The target is a bacterial protein containing a thioesterase domain. The site addressed here combines several β-strands with neighbouring loops, including the start of the chain, and presents a mixture of hydrophobic and charged side chains.

Target sequence: MEKYIFELKMKVRDYECDLQGIVNNANYQHYIEHTRHEFLSSVGVSFAQLHQQGIDPVVARLNMAFKTPLTSGNEFISRLALRKEGIKYVFVQDIYRLPDLKPVIKSTVETVCVVNGRLSDSALFNEIFAPYLNQ

The binder is a nanobody, which starts as: EVQLVESGGGVVQPGGSLRLSCAASGFTFKHHLMSWVRQAPGKGPEWVSWISLNGRDTFYADSVKGRFTISRDNSKNTLYLQMNSLRPEDTALYYCATDVDDDGEFLSSSQGTLVTVSS

Folding the sequences together gives this model.
Amino acid sequence: MEKYIFELKMKVRDYECDLQGIVNNANYQHYIEHTRHEFLSSVGVSFAQLHQQGIDPVVARLNMAFKTPLTSGNEFISRLALRKEGIKYVFVQDIYRLPDLKPVIKSTVETVCVVNGRLSDSALFNEIFAPYLNQ
Amino acid sequence: EVQLVESGGGVVQPGGSLRLSCAASGFTFKHHLMSWVRQAPGKGPEWVSWISLNGRDTFYADSVKGRFTISRDNSKNTLYLQMNSLRPEDTALYYCATDVDDDGEFLSSSQGTLVTVSS
Repeated sequence: MEKYIFELKMKVRDYECDLQGIVNNANYQHYIEHTRHEFLSSVGVSFAQLHQQGIDPVVARLNMAFKTPLTSGNEFISRLALRKEGIKYVFVQDIYRLPDLKPVIKSTVETVCVVNGRLSDSALFNEIFAPYLNQ
Repeated sequence: EVQLVESGGGVVQPGGSLRLSCAASGFTFKHHLMSWVRQAPGKGPEWVSWISLNGRDTFYADSVKGRFTISRDNSKNTLYLQMNSLRPEDTALYYCATDVDDDGEFLSSSQGTLVTVSS
């Protein structure tokens, strides 16, 4: 059972849908990216501050399984968990339709740190994320 | 082992109030979305409400909006349902449920507590 640490309620906007009224697959990536940014904001972290310290998180891999599509006007909950795998931070990000909690997407986003231009295990990232790691 | 134990059911007059509680153990309560479900005699289950893991987002079925309030206390591993302005059609077995799996099915649910609204 995944131990989510952050959730964000969102609503589909009409411009995110194709002509058939179904959310374009690319917009699911936008939903989970927004969720990651909101999570970091909730713990007091900004990408601008990380960059000024020479720390640049980079997405190395995204894996997404599409289950039930969202349509115009749907509300959903975007859920996030965090794991550490070697030097990688893996965001487990799943979206559920509301109100019936049907699974919409299941995803993982593998991130690595580039510290002063080099791939590194960032001590600062380890400090930031330690309270939120699920194993 | 996951356990969900509800309480607070009973018989109440129309217009009355009840507060249901659901005590959770055997899992990390604060990491899971929680739901209240009810089943009226001779009917299928009806999803009443849910609450996000930190309590900031909620949902209510149209039939209970404005009358019922879901809440949670993560320090006590307890889910609540405050039911006000109760009506005879609210008579049902009420149970709590934790999260959903990859197929949209509840990971765990309680046995239920009976709420009877009658004169």

All structures and binding effects below are computed rather than measured, and they may be mistaken. Residues are numbered sequentially along each chain, not by an antibody scheme. Each candidate is made from the baseline, the best design so far, and compared with it. Its mutations carry forward only if it becomes the new baseline.

What happens when the binder's first variable loop, CDR1, receives F27→L and H32→V?

Prediction: The candidate scores far below the baseline. Binder H32 originally rests against target M1, whereas F27 has no lasting contact with the target. After the mutations, the nanobody cannot be placed reliably. Phenylalanine at 27 often supports the shape of CDR1, so either a disturbed loop or a lost M1 contact could be responsible.

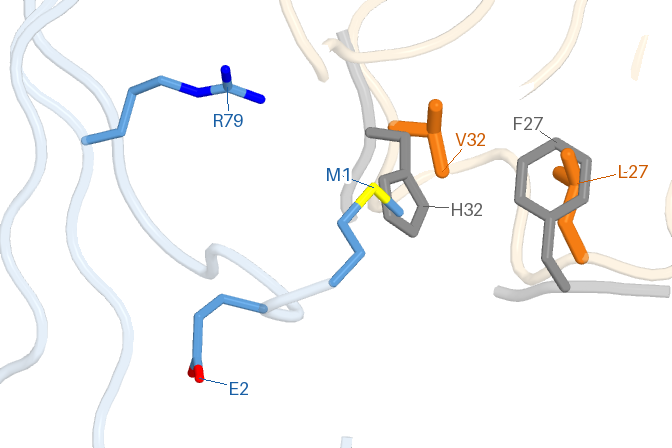
H32→V and F27→L are shown with target M1, E2 and R79, with old side chains in gray, new ones in orange and target residues in blue. These views use one predicted model apiece and draw its polar contacts as dashes; only those that persist from model to model count as bonds in the text.

How does the binder fare with L107→H, near the end of CDR3?

Prediction: Computed binding goes down sharply. Leucine lies against target M1, and with histidine no dependable binding arrangement emerges. A reasonable inference is that the flexible, nonpolar methionine pairs better with an aliphatic side chain than with a polar ring.

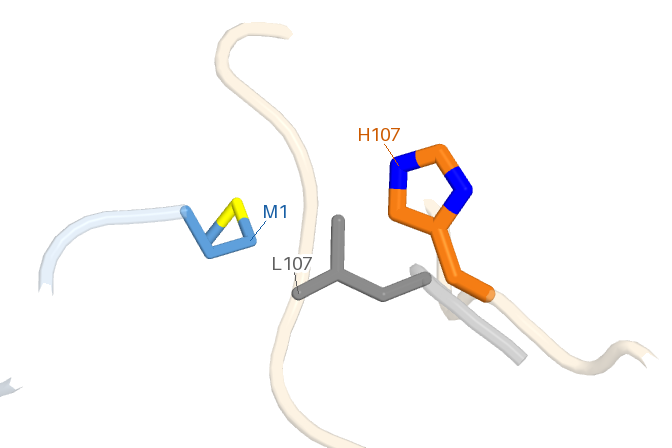
L107→H is shown beside target M1.

What does L53→T do in the binder's CDR2?

Prediction: The modelled interface deteriorates. Leucine touches target Y4, I5 and E7, while its backbone hydrogen-bonds to E7. Threonine keeps that bond and adds another to E7, but no longer reaches Y4 or I5. The added polar interaction apparently does not repay the lost nonpolar packing.

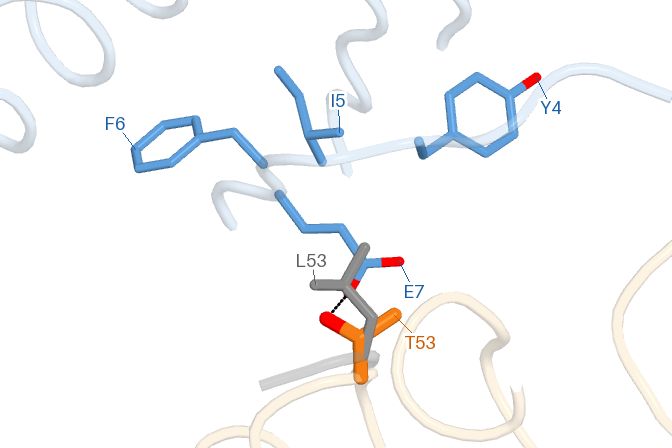
L53→T appears with target Y4, I5, F6 and E7.

How does a candidate combining L53→Y and D102→E compare?

Prediction: It lands well below the baseline. Beforehand, binder L53 lies along target Y4, I5 and E7, and binder D102 in CDR3 forms a salt bridge with target K106. The candidate has no trustworthy pose. Tyrosine adds bulk, and glutamate holds the same charge farther out; either might spoil the fit, but their effects cannot be separated.

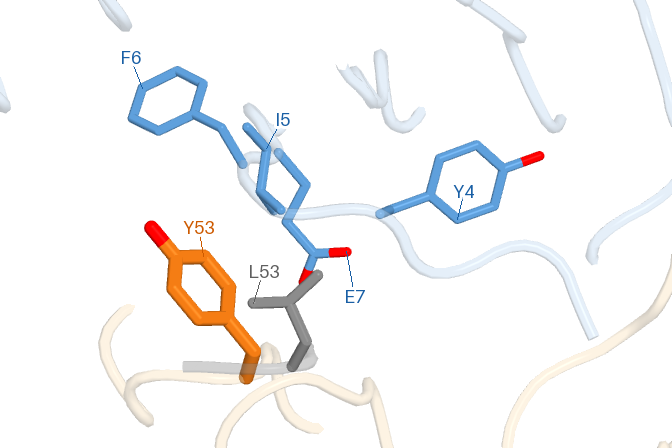
L53→Y is drawn with target Y4, I5, F6 and E7.

What follows from F59→R, just past the binder's CDR2?

Prediction: There is a large drop in computed binding. Phenylalanine sits against target P99, and with arginine the nanobody's placement becomes uncertain. Aromatic faces pack well on proline rings, a pairing that a flexible, charged side chain probably reproduces poorly.

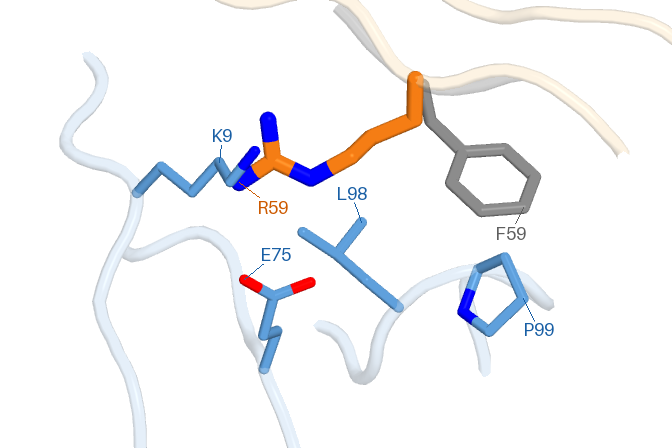
The F59→R variant is laid onto the earlier design's pose, near target K9, E75, L98 and P99.

Where do T28→V and H32→M, both in CDR1, leave the binder?

Prediction: This candidate scores below the baseline. Binder T28 only grazes target K3, and H32 meets target M1. The new complex is too uncertain to show what either replacement touches. Both candidates that replace H32 lose ground, which suggests keeping it, although each carries a second mutation that could be the cause.

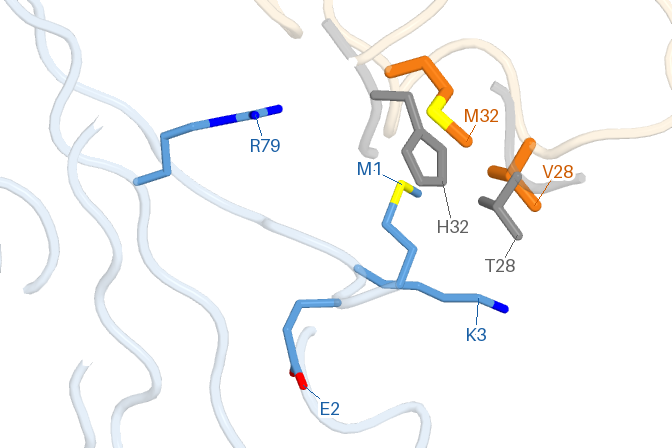
H32→M and T28→V are shown with target M1, E2, K3 and R79.

What is the effect of exchanging two binder leucines for their isomer, L53→I and L107→I?

Prediction: The modelled interface improves, and both mutations enter the baseline. Binder I53 keeps the contacts with target I5 and E7, including the backbone hydrogen bond, and trades Y4 for F6. Binder I107 touches target M1 as leucine does. Branching closer to the backbone may suit the target strand beside position 53, but neither mutation is tested alone, so the credit belongs to the pair.

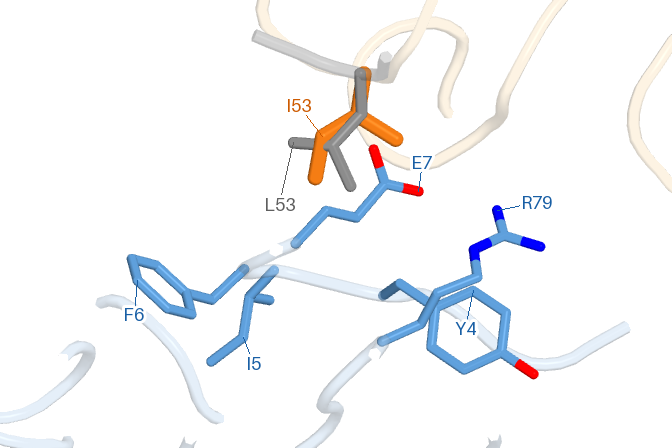
L53→I is seen with target Y4, I5, F6, E7 and R79.

How does the binder respond to T58→I, at the end of CDR2?

Prediction: Computed binding goes up, and I58 is carried forward. Neither threonine nor isoleucine makes a persistent contact with the target, so the contacts do not explain the gain. An indirect effect on the neighbouring binder residues 57 and 59 is possible.

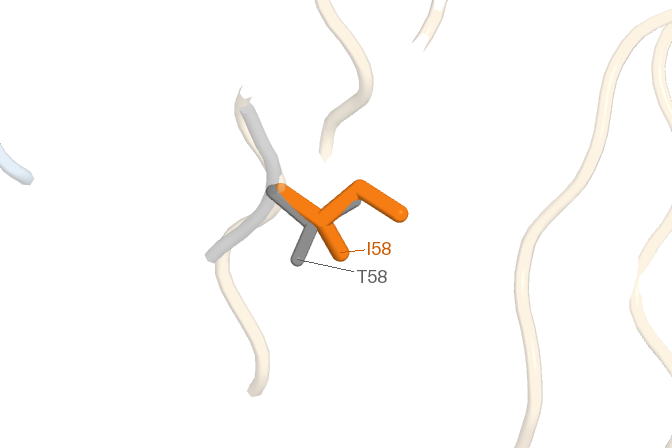
T58→I is shown with no target residue close enough to draw.

What comes of pairing H31→F in CDR1 with I107→W in CDR3?

Prediction: The pair scores below the baseline. Binder H31 touches target K3, Y4 and Q135 and hydrogen-bonds to the Y4 backbone. Phenylalanine retains the packing and adds target I5, but the hydrogen bonding disappears. Meanwhile, binder W107 loses the contact that isoleucine makes with target M1. Either loss could outweigh the extra packing.

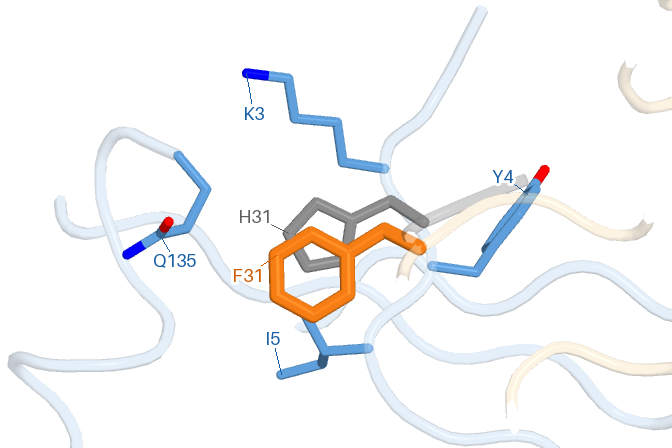
H31→F appears among target K3, Y4, I5 and Q135.

How do D57→G in CDR2 and D103→Y in CDR3 affect the binder?

Prediction: The modelled interface deteriorates severely. In the baseline, binder D57 leans on target K9, while D103 just brushes target P103. No reliable pose remains after the exchange. Glycine removes a side chain and loosens the backbone, and tyrosine adds bulk at the rim; this comparison alone cannot apportion the loss.

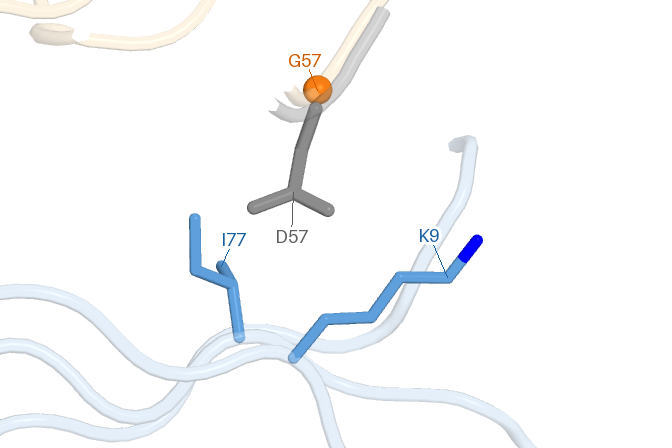
D57→G is drawn near target K9 and I77.

What if binder position 59 takes an aliphatic side chain, F59→L?

Prediction: Computed binding goes down. Leucine preserves the contact with target P99 and also reaches L98, but nearby contacts shift. Binder W47 gains target P99 and binder W50 gains target I77, while W50 loses both its packing against target L101 and its hydrogen bond to the P99 backbone. Taken with the arginine result, this suggests that phenylalanine helps seat the target loop against the binder.

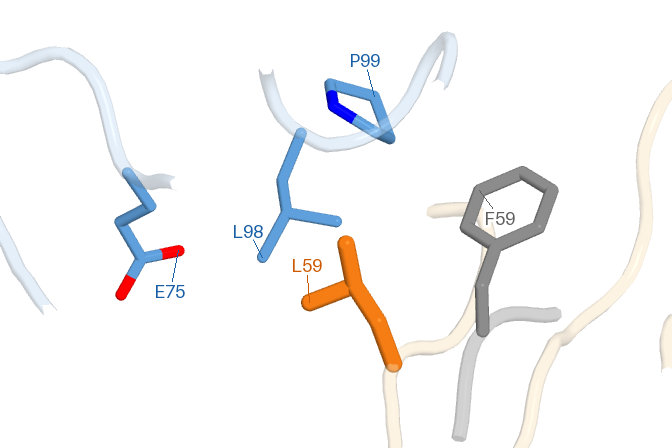
F59→L is shown with target E75, L98 and P99.

What does D57→G do on its own?

Prediction: The candidate falls far below the baseline. The aspartate side chain beside target K9 is gone, and the binding geometry is again unresolved. Glycine is therefore enough to cause a large predicted loss without D103→Y, perhaps through missing contact, added flexibility or both.

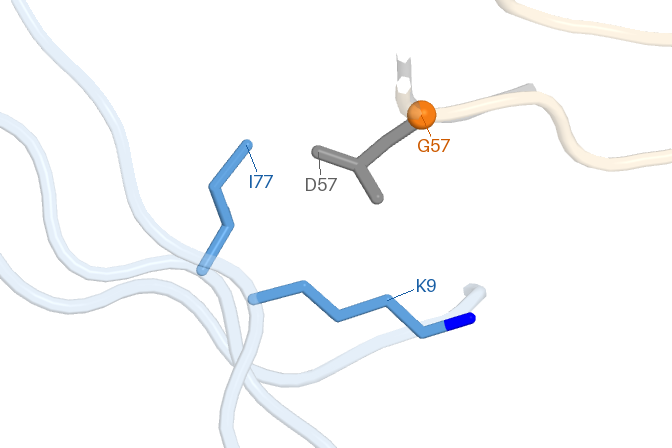
The single mutation D57→G is pictured with target K9 and I77.

How does the binder score with I53→V together with D99→G in CDR3?

Prediction: It scores far below the baseline and adopts a different pose. Binder residue 53 leaves target I5, F6 and E7 and meets target V59 instead. Binder D99 forms a salt bridge with target R79, whereas glycine has no stable partner. Losing that charge pair may release the original orientation, though the shorter valine could also contribute.

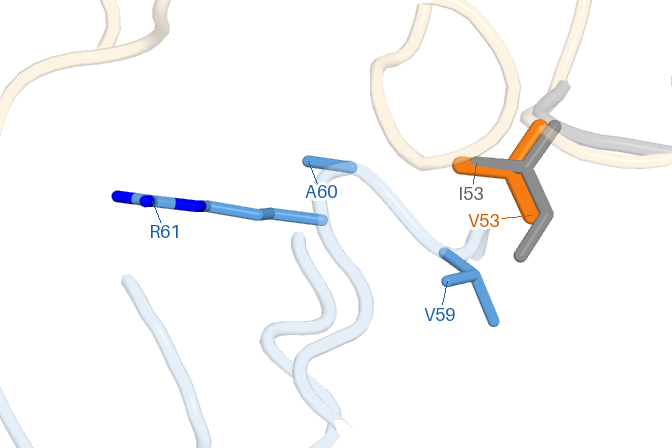
I53→V is shown with target V59, A60 and R61, with the old binder laid onto the new pose.

What is the result of I107→F in the binder?

Prediction: Computed binding drops steeply. Isoleucine nestles against target M1, but the phenylalanine candidate cannot be positioned with confidence. Histidine, tryptophan and phenylalanine at 107 all appear in losing candidates, tryptophan alongside another mutation. The pattern suggests that hydrophobicity is not enough, and that this spot accommodates aliphatic chains better than rings.

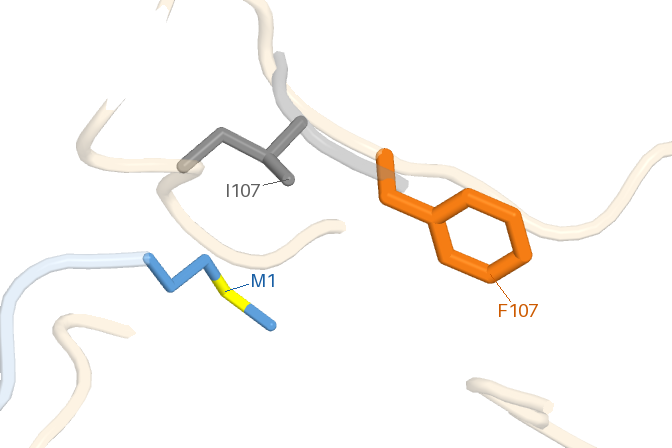
The I107→F variant is laid onto the earlier design's pose beside target M1.

What happens with D57→Y in the binder's CDR2?

Prediction: The candidate scores above the baseline and replaces it. Where aspartate touches only target K9, tyrosine extends along E7, L8 and K9 and hydrogen-bonds to the K9 backbone. A negative charge near that lysine thus seems dispensable. Coverage of the strand would explain the whole order at this position, with tyrosine ahead of aspartate and glycine far behind.

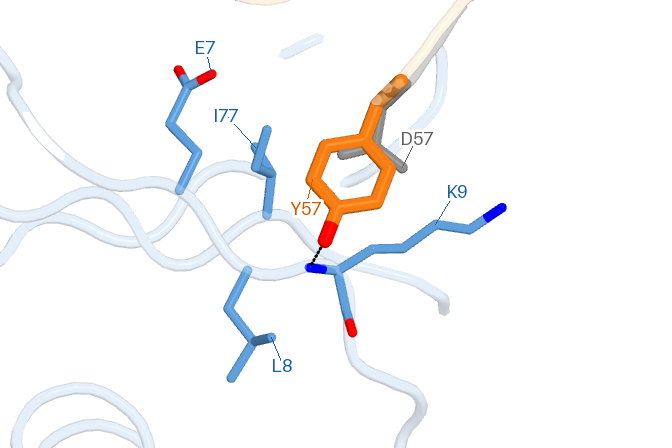
D57→Y appears with target E7, L8, K9 and I77.

How does the combination of D99→E and D102→S in CDR3 perform?

Prediction: The modelled interface deteriorates greatly. Binder E99 maintains the salt bridge to target R79. Serine at 102, however, loses aspartate's salt bridge to target K106 and only skims that lysine and Y96. The missing charge pair is a plausible cause, but the longer side chain at 99 may carry its own cost.

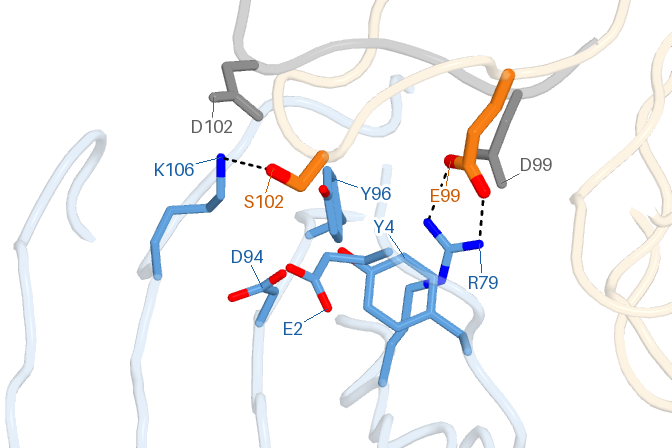
D102→S and D99→E are shown with target residues including R79, Y96 and K106, with the old binder laid onto the new pose.

What does V100→H, also in CDR3, do to the binder?

Prediction: Computed binding goes down by a wide margin. Like valine, histidine contacts target Y96 and L101, and it adds a hydrogen bond to the L101 backbone. Binder F106 also reaches L101. Elsewhere, binder H31 loses its backbone-to-backbone hydrogen bond with target Y4, and binder I53 loses target F6. The larger residue seems to gain local contacts at the expense of alignment across the site.

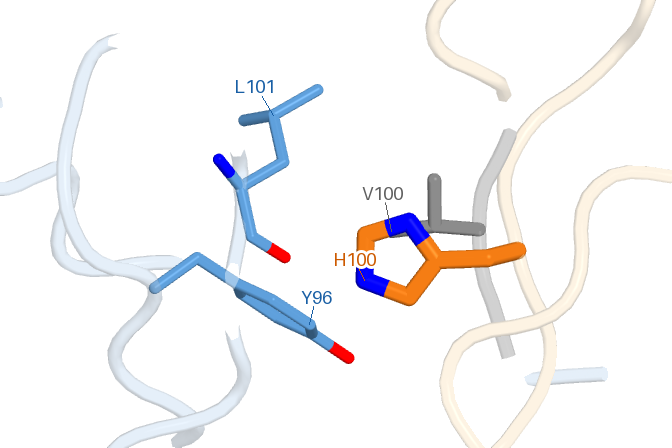
V100→H is drawn beside target Y96 and L101.

The highest-ranked design carries L53→I, D57→Y, T58→I and L107→I. It scores far above the starting nanobody, and its interface is predicted with confidence.

Final sequence: EVQLVESGGGVVQPGGSLRLSCAASGFTFKHHLMSWVRQAPGKGPEWVSWISINGRYIFYADSVKGRFTISRDNSKNTLYLQMNSLRPEDTALYYCATDVDDDGEFISSSQGTLVTVSS

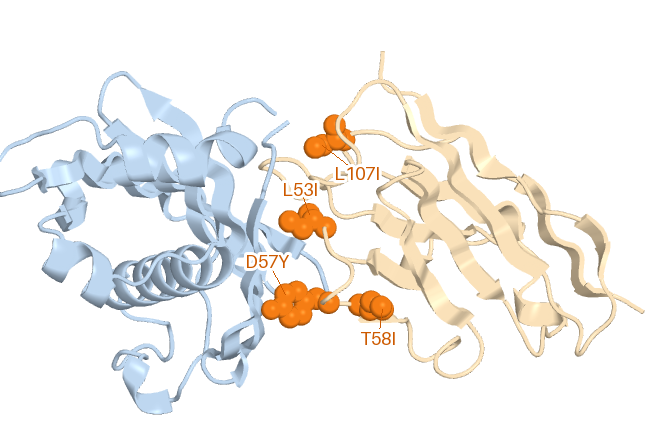
The whole final complex shows the target in pale blue and the binder in pale orange, with side chains that differ from the start as orange spheres.

The predictions favor a binder that follows the target's first strand with both packing and backbone hydrogen bonds. That means isoleucine at binder 53 against target I5, F6 and E7, tyrosine at 57 along target E7 to K9, and histidine at 31 bonding to the adjoining Y4 backbone. Target M1 is best met by binder H32 and an aliphatic residue at 107. Isoleucine is also preferred to threonine at binder 58, despite making no steady contact.

Around the target loop from L98 to L101, the models favor a largely nonpolar surface made of binder L33, W47, W50, an aromatic F59 and a compact V100. Beside it, the preferred design keeps binder D99 and D102 paired with target R79 and K106, although neither aspartate is varied alone.

The predictions argue against glycine at binder 57, threonine at 53, arginine or leucine at 59, histidine at 100 and rings at 107. They also caution against judging a mutation by the contact it adds, since a local gain can come with lost packing or hydrogen bonds elsewhere in the interface.